# Side-chain replacements in a minibinder against bacteriohemerythrin

The target is bacteriohemerythrin: MSLLKWKTEYSVGVQEIDNQHKKLVELINKLFDAMKQGQANAVLGQILNELSSYAFSHFKTEEKYFKLFDYVEAQKHREIHQTFVKEISKFKNAFDAGQITLSISIFAFLKDWLHNHILGEDMKYVDCFAKNGLVQSEL

The starting minibinder is: SRRLRRTLRGAAELRRYLRAKRAGDPDAPPFKEFTRRLVIDGLDVDELVKHLDPEEREDFFREMA

Co-folded model of the target and the binder:
Amino acid sequence: MSLLKWKTEYSVGVQEIDNQHKKLVELINKLFDAMKQGQANAVLGQILNELSSYAFSHFKTEEKYFKLFDYVEAQKHREIHQTFVKEISKFKNAFDAGQITLSISIFAFLKDWLHNHILGEDMKYVDCFAKNGLVQSEL
Amino acid sequence: SRRLRRTLRGAAELRRYLRAKRAGDPDAPPFKEFTRRLVIDGLDVDELVKHLDPEEREDFFREMA
């Protein structure tokens, strides 16, 4: 059984963005399962690369819509994205340098990101996107 | 070796922590705070978990989840 299942309340109403958020949920589950099997170090490099790819695609998608729809909190949200990118780079550098015990730090970071950013900060733009016609069922 | 002794001492500390959490000890720190201290001390938490028995491992991953 996976640690996390996608739930309807995780949706921001935009299928493209929801699919990107589902990727994060998959990565959290993958890391957790690997930690339970004692194999976290074997997958950590791949997970960090997938997180970098996730960040690039997902933040570019959101920031495109922030600009298109003049989202009032766009700058604050972009700064949060920049902080995430910096943290992933620090983890990747630490991993490449052979630092031990990154798995629990990365897991905690990703859980906090899911809870505080995806379920919190990303929900703040839902009304803006809907008002501008970007809704999953209509697009 | 010195590394092994550190690991065994760290595993004992982790076991004591998990027992305190199971007992509902109000003085036991939150899981995130406790594990952060282990990391700062230079302990390999993944290696510590390997020294837990199955019940202790279940408790660890329940706290982490």
């Amino acid at each position: 059984m996976s640690l996390l299942k996608w739930k309807t309340e995780y949706s921001v109403g935009v299928q493209e963005i929801d699919n990107q958020h589902k990727k994060l949920v998959e990565l959290i589950n993958k890391l957790f399962d690997a930690m339970k099997q004692g194999q976290a170090n074997a997958v950590l490099g791949q997970i960090l690369n997938e997180l970098s790819s996730y960040a690039f695609s997902h933040f570019k998608t959101e920031e495109k819509y922030f600009k298109l729809f003049d989202y009032v909190e766009a700058q604050k949200h972009r700064e949060i994205h920049q902080t995430f990118v910096k943290e992933i780079s620090k983890f990747k550098n630490a991993f490449d340098a052979g630092q031990i015990t990154l798995s629990i730090s990365i897991f905690a970071f990703l859980k906090d990101w899911l809870h505080n950013h995806i379920l919190g900060e990303d929900m703040k733009y839902v009304d803006c996107f809907a008002k501008n016609g970007l809704v999953q069922s209509e697009l | 070796s010195r590394r092994l002794r550190r690991t065994l001492r760290g595993a004992a500390e982790l076991r004591r922590y998990l027992r305190a959490k199971r007992a509902g000890d109000p003085d036991a720190p939150p899981f995130k705070e406790f594990t952060r201290r282990l990391v700062i001390d230079g302990l390999d938490v993944d290696e510590l978990v390997k020294h837990l028995d199955p019940e202790e491992r279940e408790d660890f991953f329940r706290e982490m989840a």

All structures here are predicted, and every change in binding is a computational estimate rather than a measurement.

## The binder's central loop and its flanks

The first variant, T35V/D44E/F60Y, is expected to hurt binding. These are mild replacements in the binder's helix 2, central loop and helix 4, respectively. Neither the starting design nor the variant can be placed reliably on the target, so contacts offer no explanation.

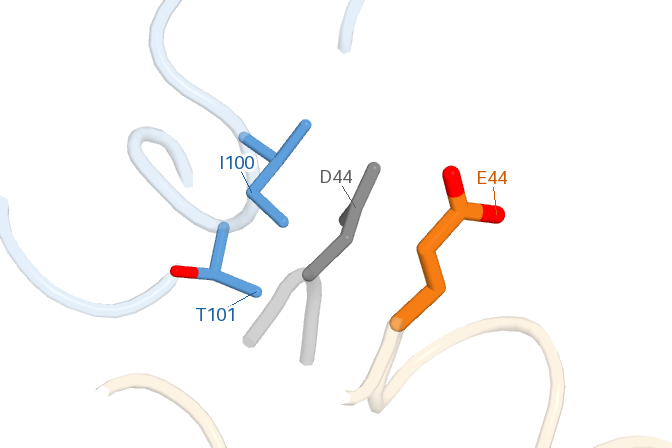
D44E near target Ile100 and Thr101, with the old side chain in gray, the new one in orange and target residues in blue. Here and below, any dashes link polar atoms that lie close in one sampled model; the description keeps to bonds found in a majority of the models.

F31Y/L43I, also made from the starting design, is expected to help, and it becomes the template for further replacements. The binder now takes up a definite position, with its Ile43 backbone hydrogen-bonded to target Thr101, while its Tyr31 makes no lasting contact. The branched isoleucine may shape the loop favorably, but the two effects cannot be separated.

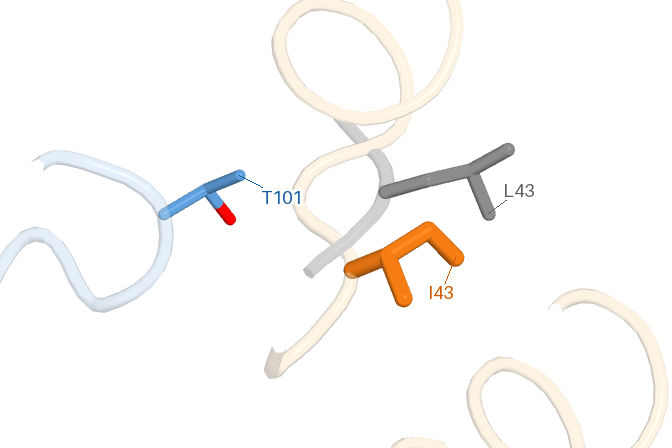
L43I beside target Thr101.

P30S/V39N/D46E is predicted to hurt badly. In the template, binder Val39 rests against target Thr101 and Ile104, and binder Pro30 has no regular partner. Binder Asp46, in helix 3, nestles against target Gly38, Gln39 and Ala40, hydrogen-bonding to the backbone from Gln39 through Asn41 and to the Asn41 side chain. The variant has no dependable placement, perhaps because glutamate overshoots this site or asparagine suits the isoleucine poorly.

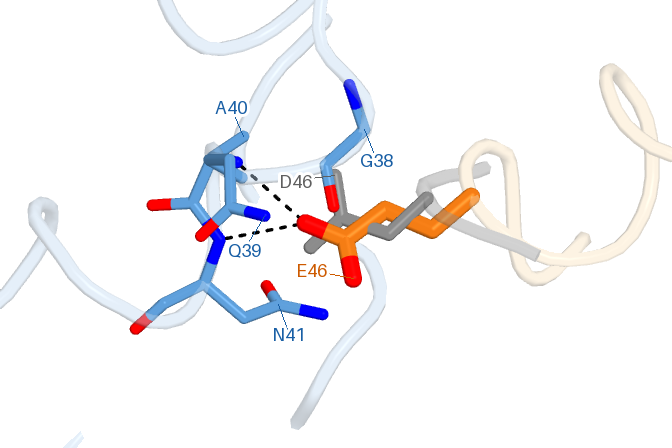
D46E with target Gly38, Gln39, Ala40 and Asn41.

R3F/D44K/R57W should also hurt a great deal. Binder Asp44 lies against target Ile100 in the template, while binder Arg3 and Arg57 only graze target Ile100 and Lys36, respectively. Reversing the loop charge and adding two aromatics leaves the binding mode unresolved, and these modest contacts do not show why.

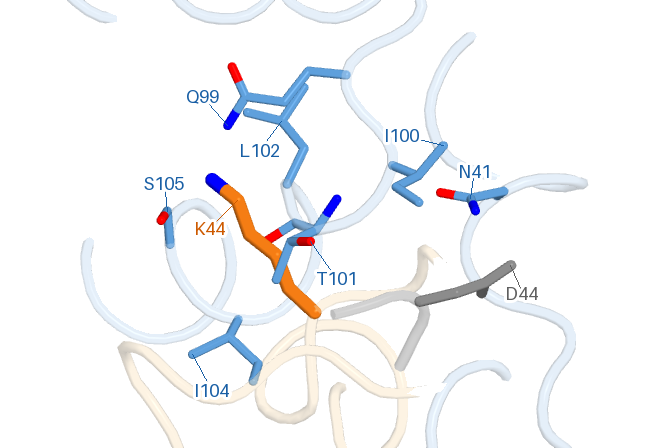
D44K overlaid on the template's pose, near target Ile100, Thr101 and their neighbors.

## Binder helices 3 and 4

D46S/R57K/E58D is expected to hurt. The template's Arg57 and Glu58 merely brush target Lys36, and both replacements keep their charge. That makes Ser46 the likelier reason the variant finds no clear position, since a short, neutral serine would struggle to reproduce the aspartate's hydrogen bonds.

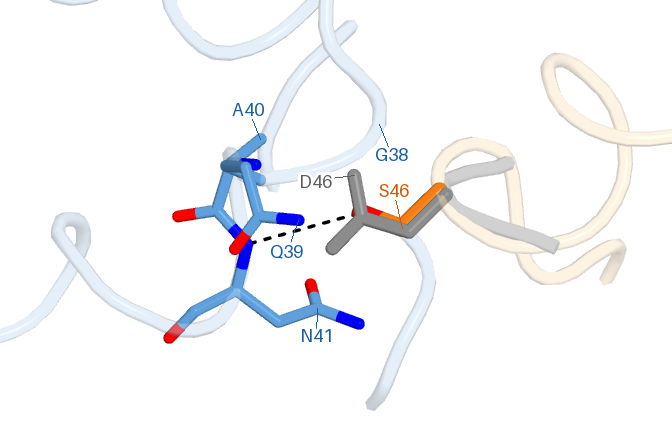
D46S facing the target stretch from Gly38 to Asn41.

With V49E/R57Q/F61Y, predicted binding is hurt severely. In the template, binder Phe61 sits against target Phe32, Met35 and Lys36, and binder Val49 covers target Gly38. The variant cannot be docked convincingly. A hydroxyl and a carboxylate may be costly to bury at these largely nonpolar contacts, probably more so than any change at peripheral position 57.

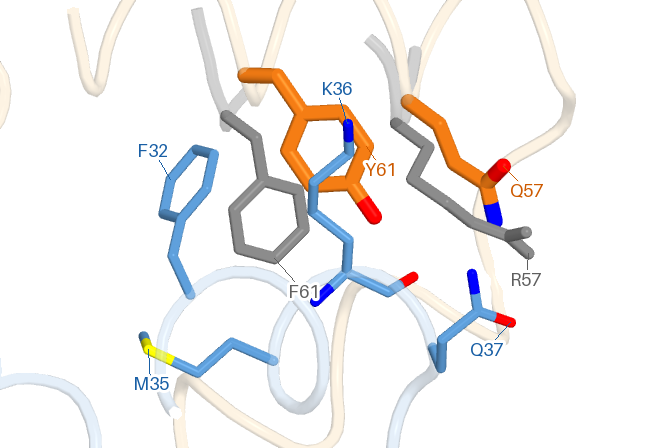
F61Y and R57Q superimposed on the template's pose, with target Phe32, Met35, Lys36 and Gln37.

V39F/V45W/M64E is expected to hurt sharply. Both binder valines touch target Ile104 in the template. Binder Met64 lies across target Met35, Ile104 and Phe107, with its backbone hydrogen-bonded to target Lys111. No clear complex survives, plausibly because the rings crowd the isoleucine or glutamate brings charge into a hydrophobic patch.

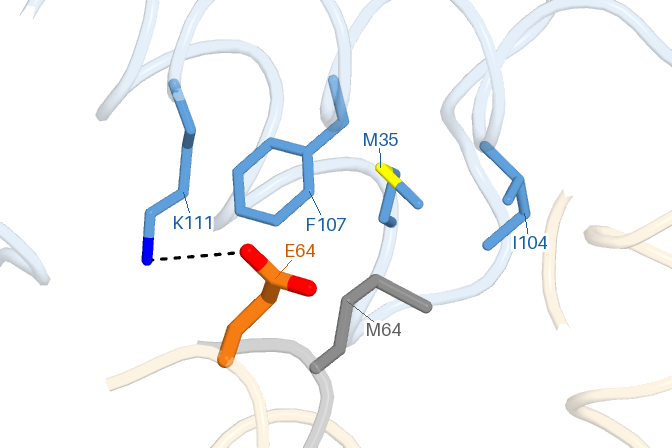
M64E among target Met35, Ile104, Phe107 and Lys111.

K50R/F61N/A65K likewise should hurt greatly. The template's Lys50 meets target Gly38, and its Ala65 touches target Phe32 while bonding through its backbone to target Lys111. The variant's placement is uncertain. Trading the binder's Phe61 ring for a small amide is a reasonable suspect, though the other replacements may contribute.

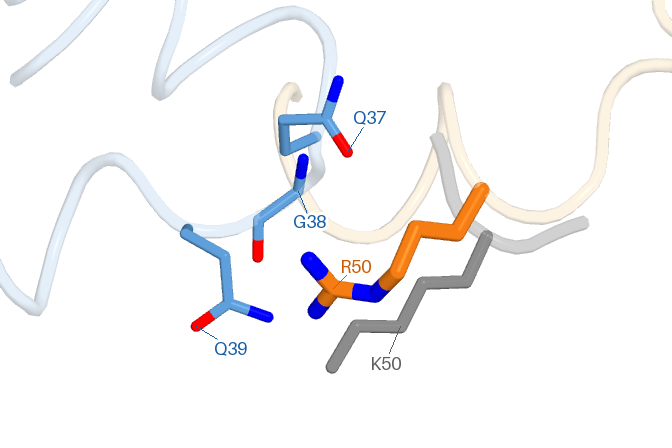
K50R laid over the template's pose, beside target Gln37, Gly38 and Gln39.

The prediction for G42N/V45Y/D46T is that it hurts considerably. Binder Gly42 only skims target Ile100 and Thr101 in the template, so it has little contact to lose. The missing binding mode could instead reflect tyrosine being too bulky beside target Ile104, or threonine failing to replace the binder's Asp46 carboxylate.

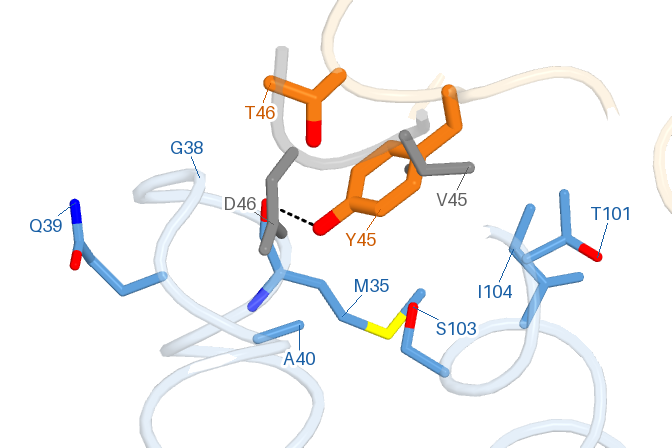
V45Y and D46T with target residues including Met35, Gln39, Ala40 and Ile104.

R3Q/D46N is expected to hurt heavily, and again no reliable complex emerges. Binder Arg3 has only a glancing contact with target Ile100, which points toward position 46. Asparagine is about the size of aspartate, but it loses the charge and swaps an acceptor oxygen for a donor. The target's backbone NH groups probably prefer the carboxylate.

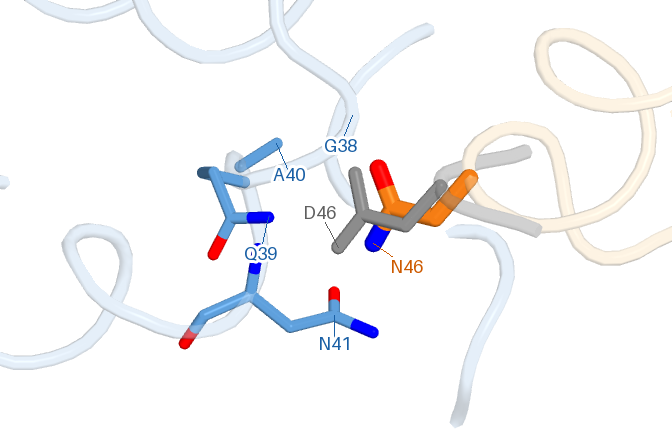
D46N next to target Gly38, Gln39, Ala40 and Asn41.

V49D/A65L is predicted to hurt substantially. The template's contacts from Val49 to target Gly38 and from Ala65 to target Phe32 give way to an undefined arrangement. As with glutamate earlier, an acid at binder position 49 may be a poor cover for glycine, although leucine could also crowd the binder's C-terminus.

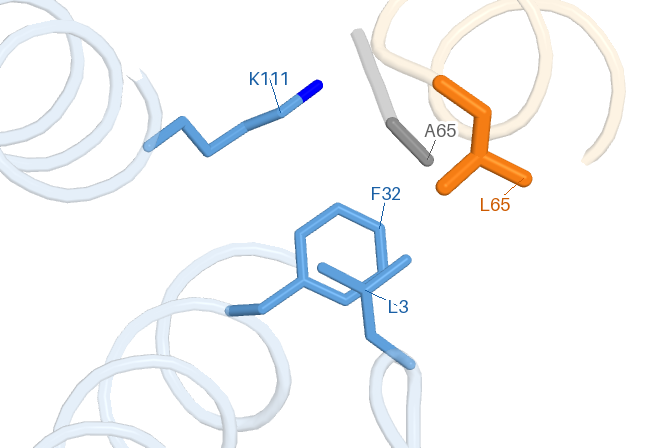
A65L mapped onto the template's pose, with target Leu3, Phe32 and Lys111.

## Around the target's Thr101 loop

Y31F/G42N/V45L is expected to help, and all three replacements enter the template. Where glycine hardly reached the target, binder Asn42 leans on target Ile100 and hydrogen-bonds to its backbone and to target Thr101. Binder Leu45 keeps the contact with target Ile104, and the restored Phe31 still has no steady partner. Elsewhere, binder Met64 gains target Phe32 and binder Val39 loses target Thr101.

The new hydrogen bonds or the leucine's fit could explain the gain. Either way, the earlier setback involving G42N more probably came from V45Y or D46T.

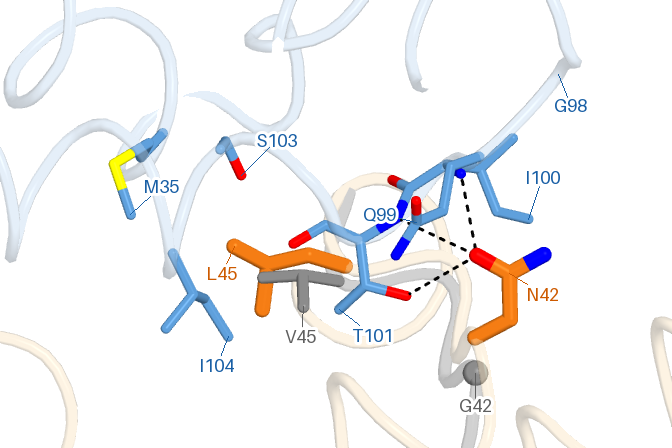
V45L and G42N with target residues including Ile100, Thr101 and Ile104.

Against this template, V39T/N42H/I43Q should hurt markedly. Threonine puts a hydroxyl where binder Val39 meets target Ile104, histidine may not reproduce the bonds of binder Asn42, and glutamine may unsettle the backbone that reaches target Thr101. The variant has no trustworthy placement, so these remain inferences.

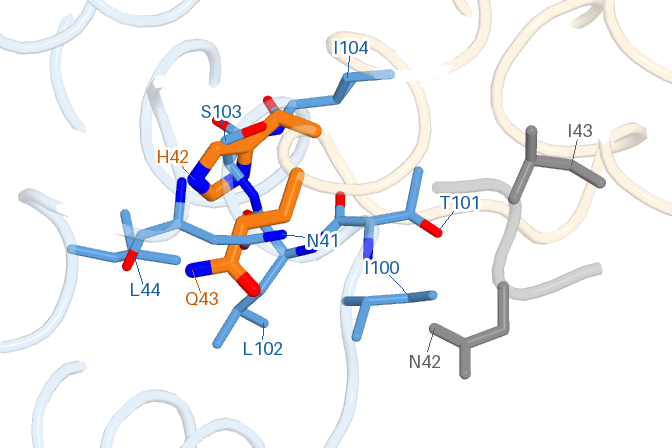
N42H and I43Q overlaid on the template's pose, near target residues Ile100 through Ile104.

## Binder helix 1 and the target's Met35 region

R6N/K21R/R57K is expected to help and is carried forward. Binder positions 6 and 21, in helix 1, have no persistent target contact before or after, and Lys57 grazes target Lys36 just as arginine did. The contacts do not explain the gain. R57K's presence here does strengthen the earlier suspicion of D46S.

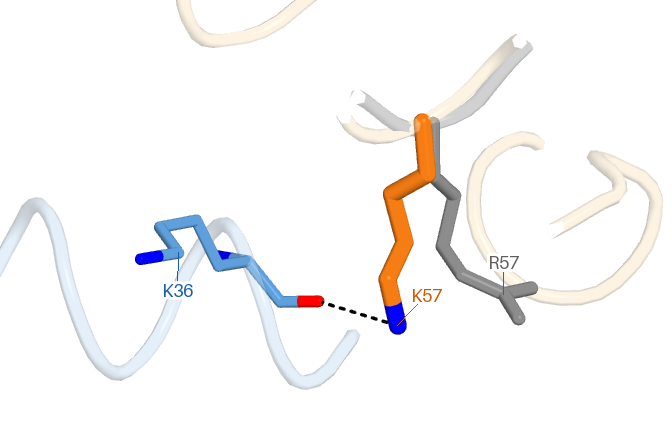
R57K beside target Lys36.

R3Q/L38W/M64Y is predicted to hurt a lot. Binder Trp38 still meets target Ile104, and binder Tyr64 keeps methionine's contacts with target Phe32, Met35, Phe107 and Lys111. However, Gln3 only brushes target Ile100, where the template's Arg3 now sits closely. The binder also loses its Ile43 backbone bond to target Thr101 and its Ala65 contact with target Phe32. The larger rings may keep their own partners while nudging other residues out of place.

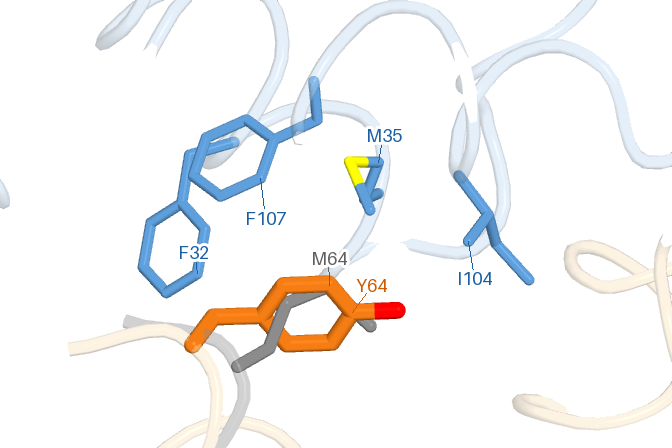
M64Y against target Phe32, Met35, Ile104 and Phe107.

N42Q/I43M/F61L is also expected to hurt severely, leaving no well-defined complex. Glutamine lengthens the side chain that bonds to target Ile100 and Thr101, and methionine removes the branching next door. Leucine stays hydrophobic but offers target Phe32, Met35 and Lys36 less surface than a ring, so hydrophobicity alone may not suffice at binder position 61.

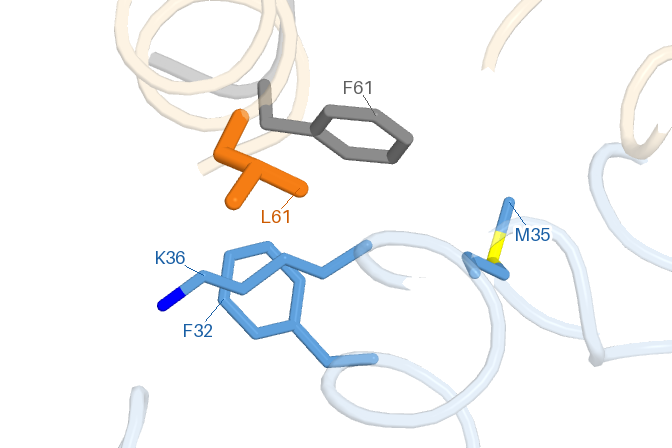
F61L with target Phe32, Met35 and Lys36.

E13L/N42V/V49I is expected to help and becomes the template. Binder Val42 gives up asparagine's hydrogen bonds and lightly touches target Ser103 and Ser105. Binder Ile49 trades valine's close contact with target Gly38 for a loose approach to target Met35, Lys36 and Gly38. Binder position 13 has no steady contact either way.

The whole binder shifts. Its Phe31 and Thr35 take over from Leu38 and Val39 against target Ile104, its Asp41 gains a backbone hydrogen bond to target Ser103, and its Arg3 leaves target Ile100. The benefit may come from this reseating, and no single replacement can be credited.

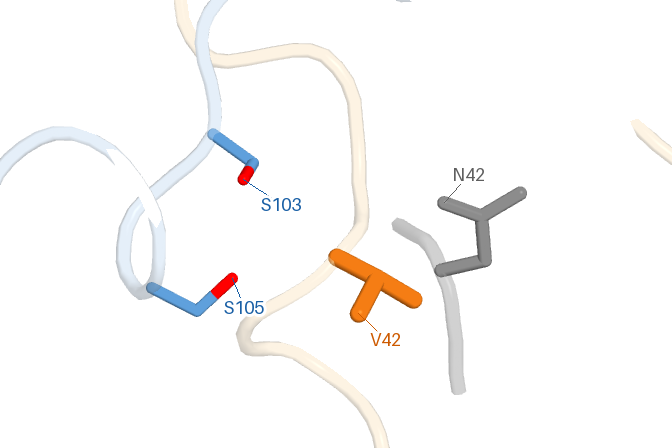
N42V near target Ser103 and Ser105, with the previous binder laid onto the new pose.

## The interface as a whole

This variant is the best overall, with predicted binding far better than that of the starting design. Its net replacements are R6N/E13L/K21R/G42V/L43I/V45L/V49I/R57K.

Its sequence is: SRRLRNTLRGAALLRRYLRARRAGDPDAPPFKEFTRRLVIDVIDLDELIKHLDPEEKEDFFREMA

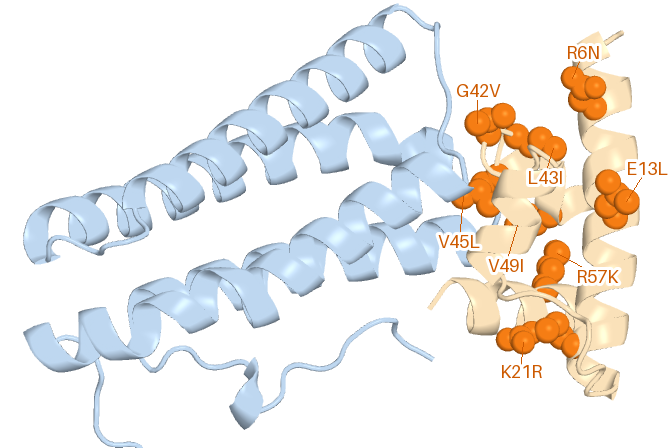
The final complex, with the target in pale blue, the binder in pale orange and side chains that differ from the start as orange spheres.

The predictions favor aspartate at binder position 46, hydrogen-bonded to the target backbone from Gln39 to Asn41, and phenylalanine at position 61, against target Phe32, Met35 and Lys36. Every variant that alters either fares worse, though always alongside other replacements.

They also favor a largely nonpolar collar around target Ile104, formed by binder Phe31, Thr35, Leu45, Phe60 and Met64. Moderately sized hydrophobic side chains seem to suit binder positions 45 and 64, which also reach target Met35 and Phe107, respectively.

Polar contacts surround this core in the final model. The binder's Asp41 backbone bonds to target Ser103, Ile104 and Ser105, and its Leu45 backbone pairs with that of target Leu102. Binder Asp44 hydrogen-bonds to target Asn41 and Thr101, and binder Lys32 forms a salt bridge with target Asp112.

On the evidence of these combined replacements, the predictions favor keeping acids away from binder positions 49 and 64, and aromatic rings away from positions 38, 39, 45 and 64.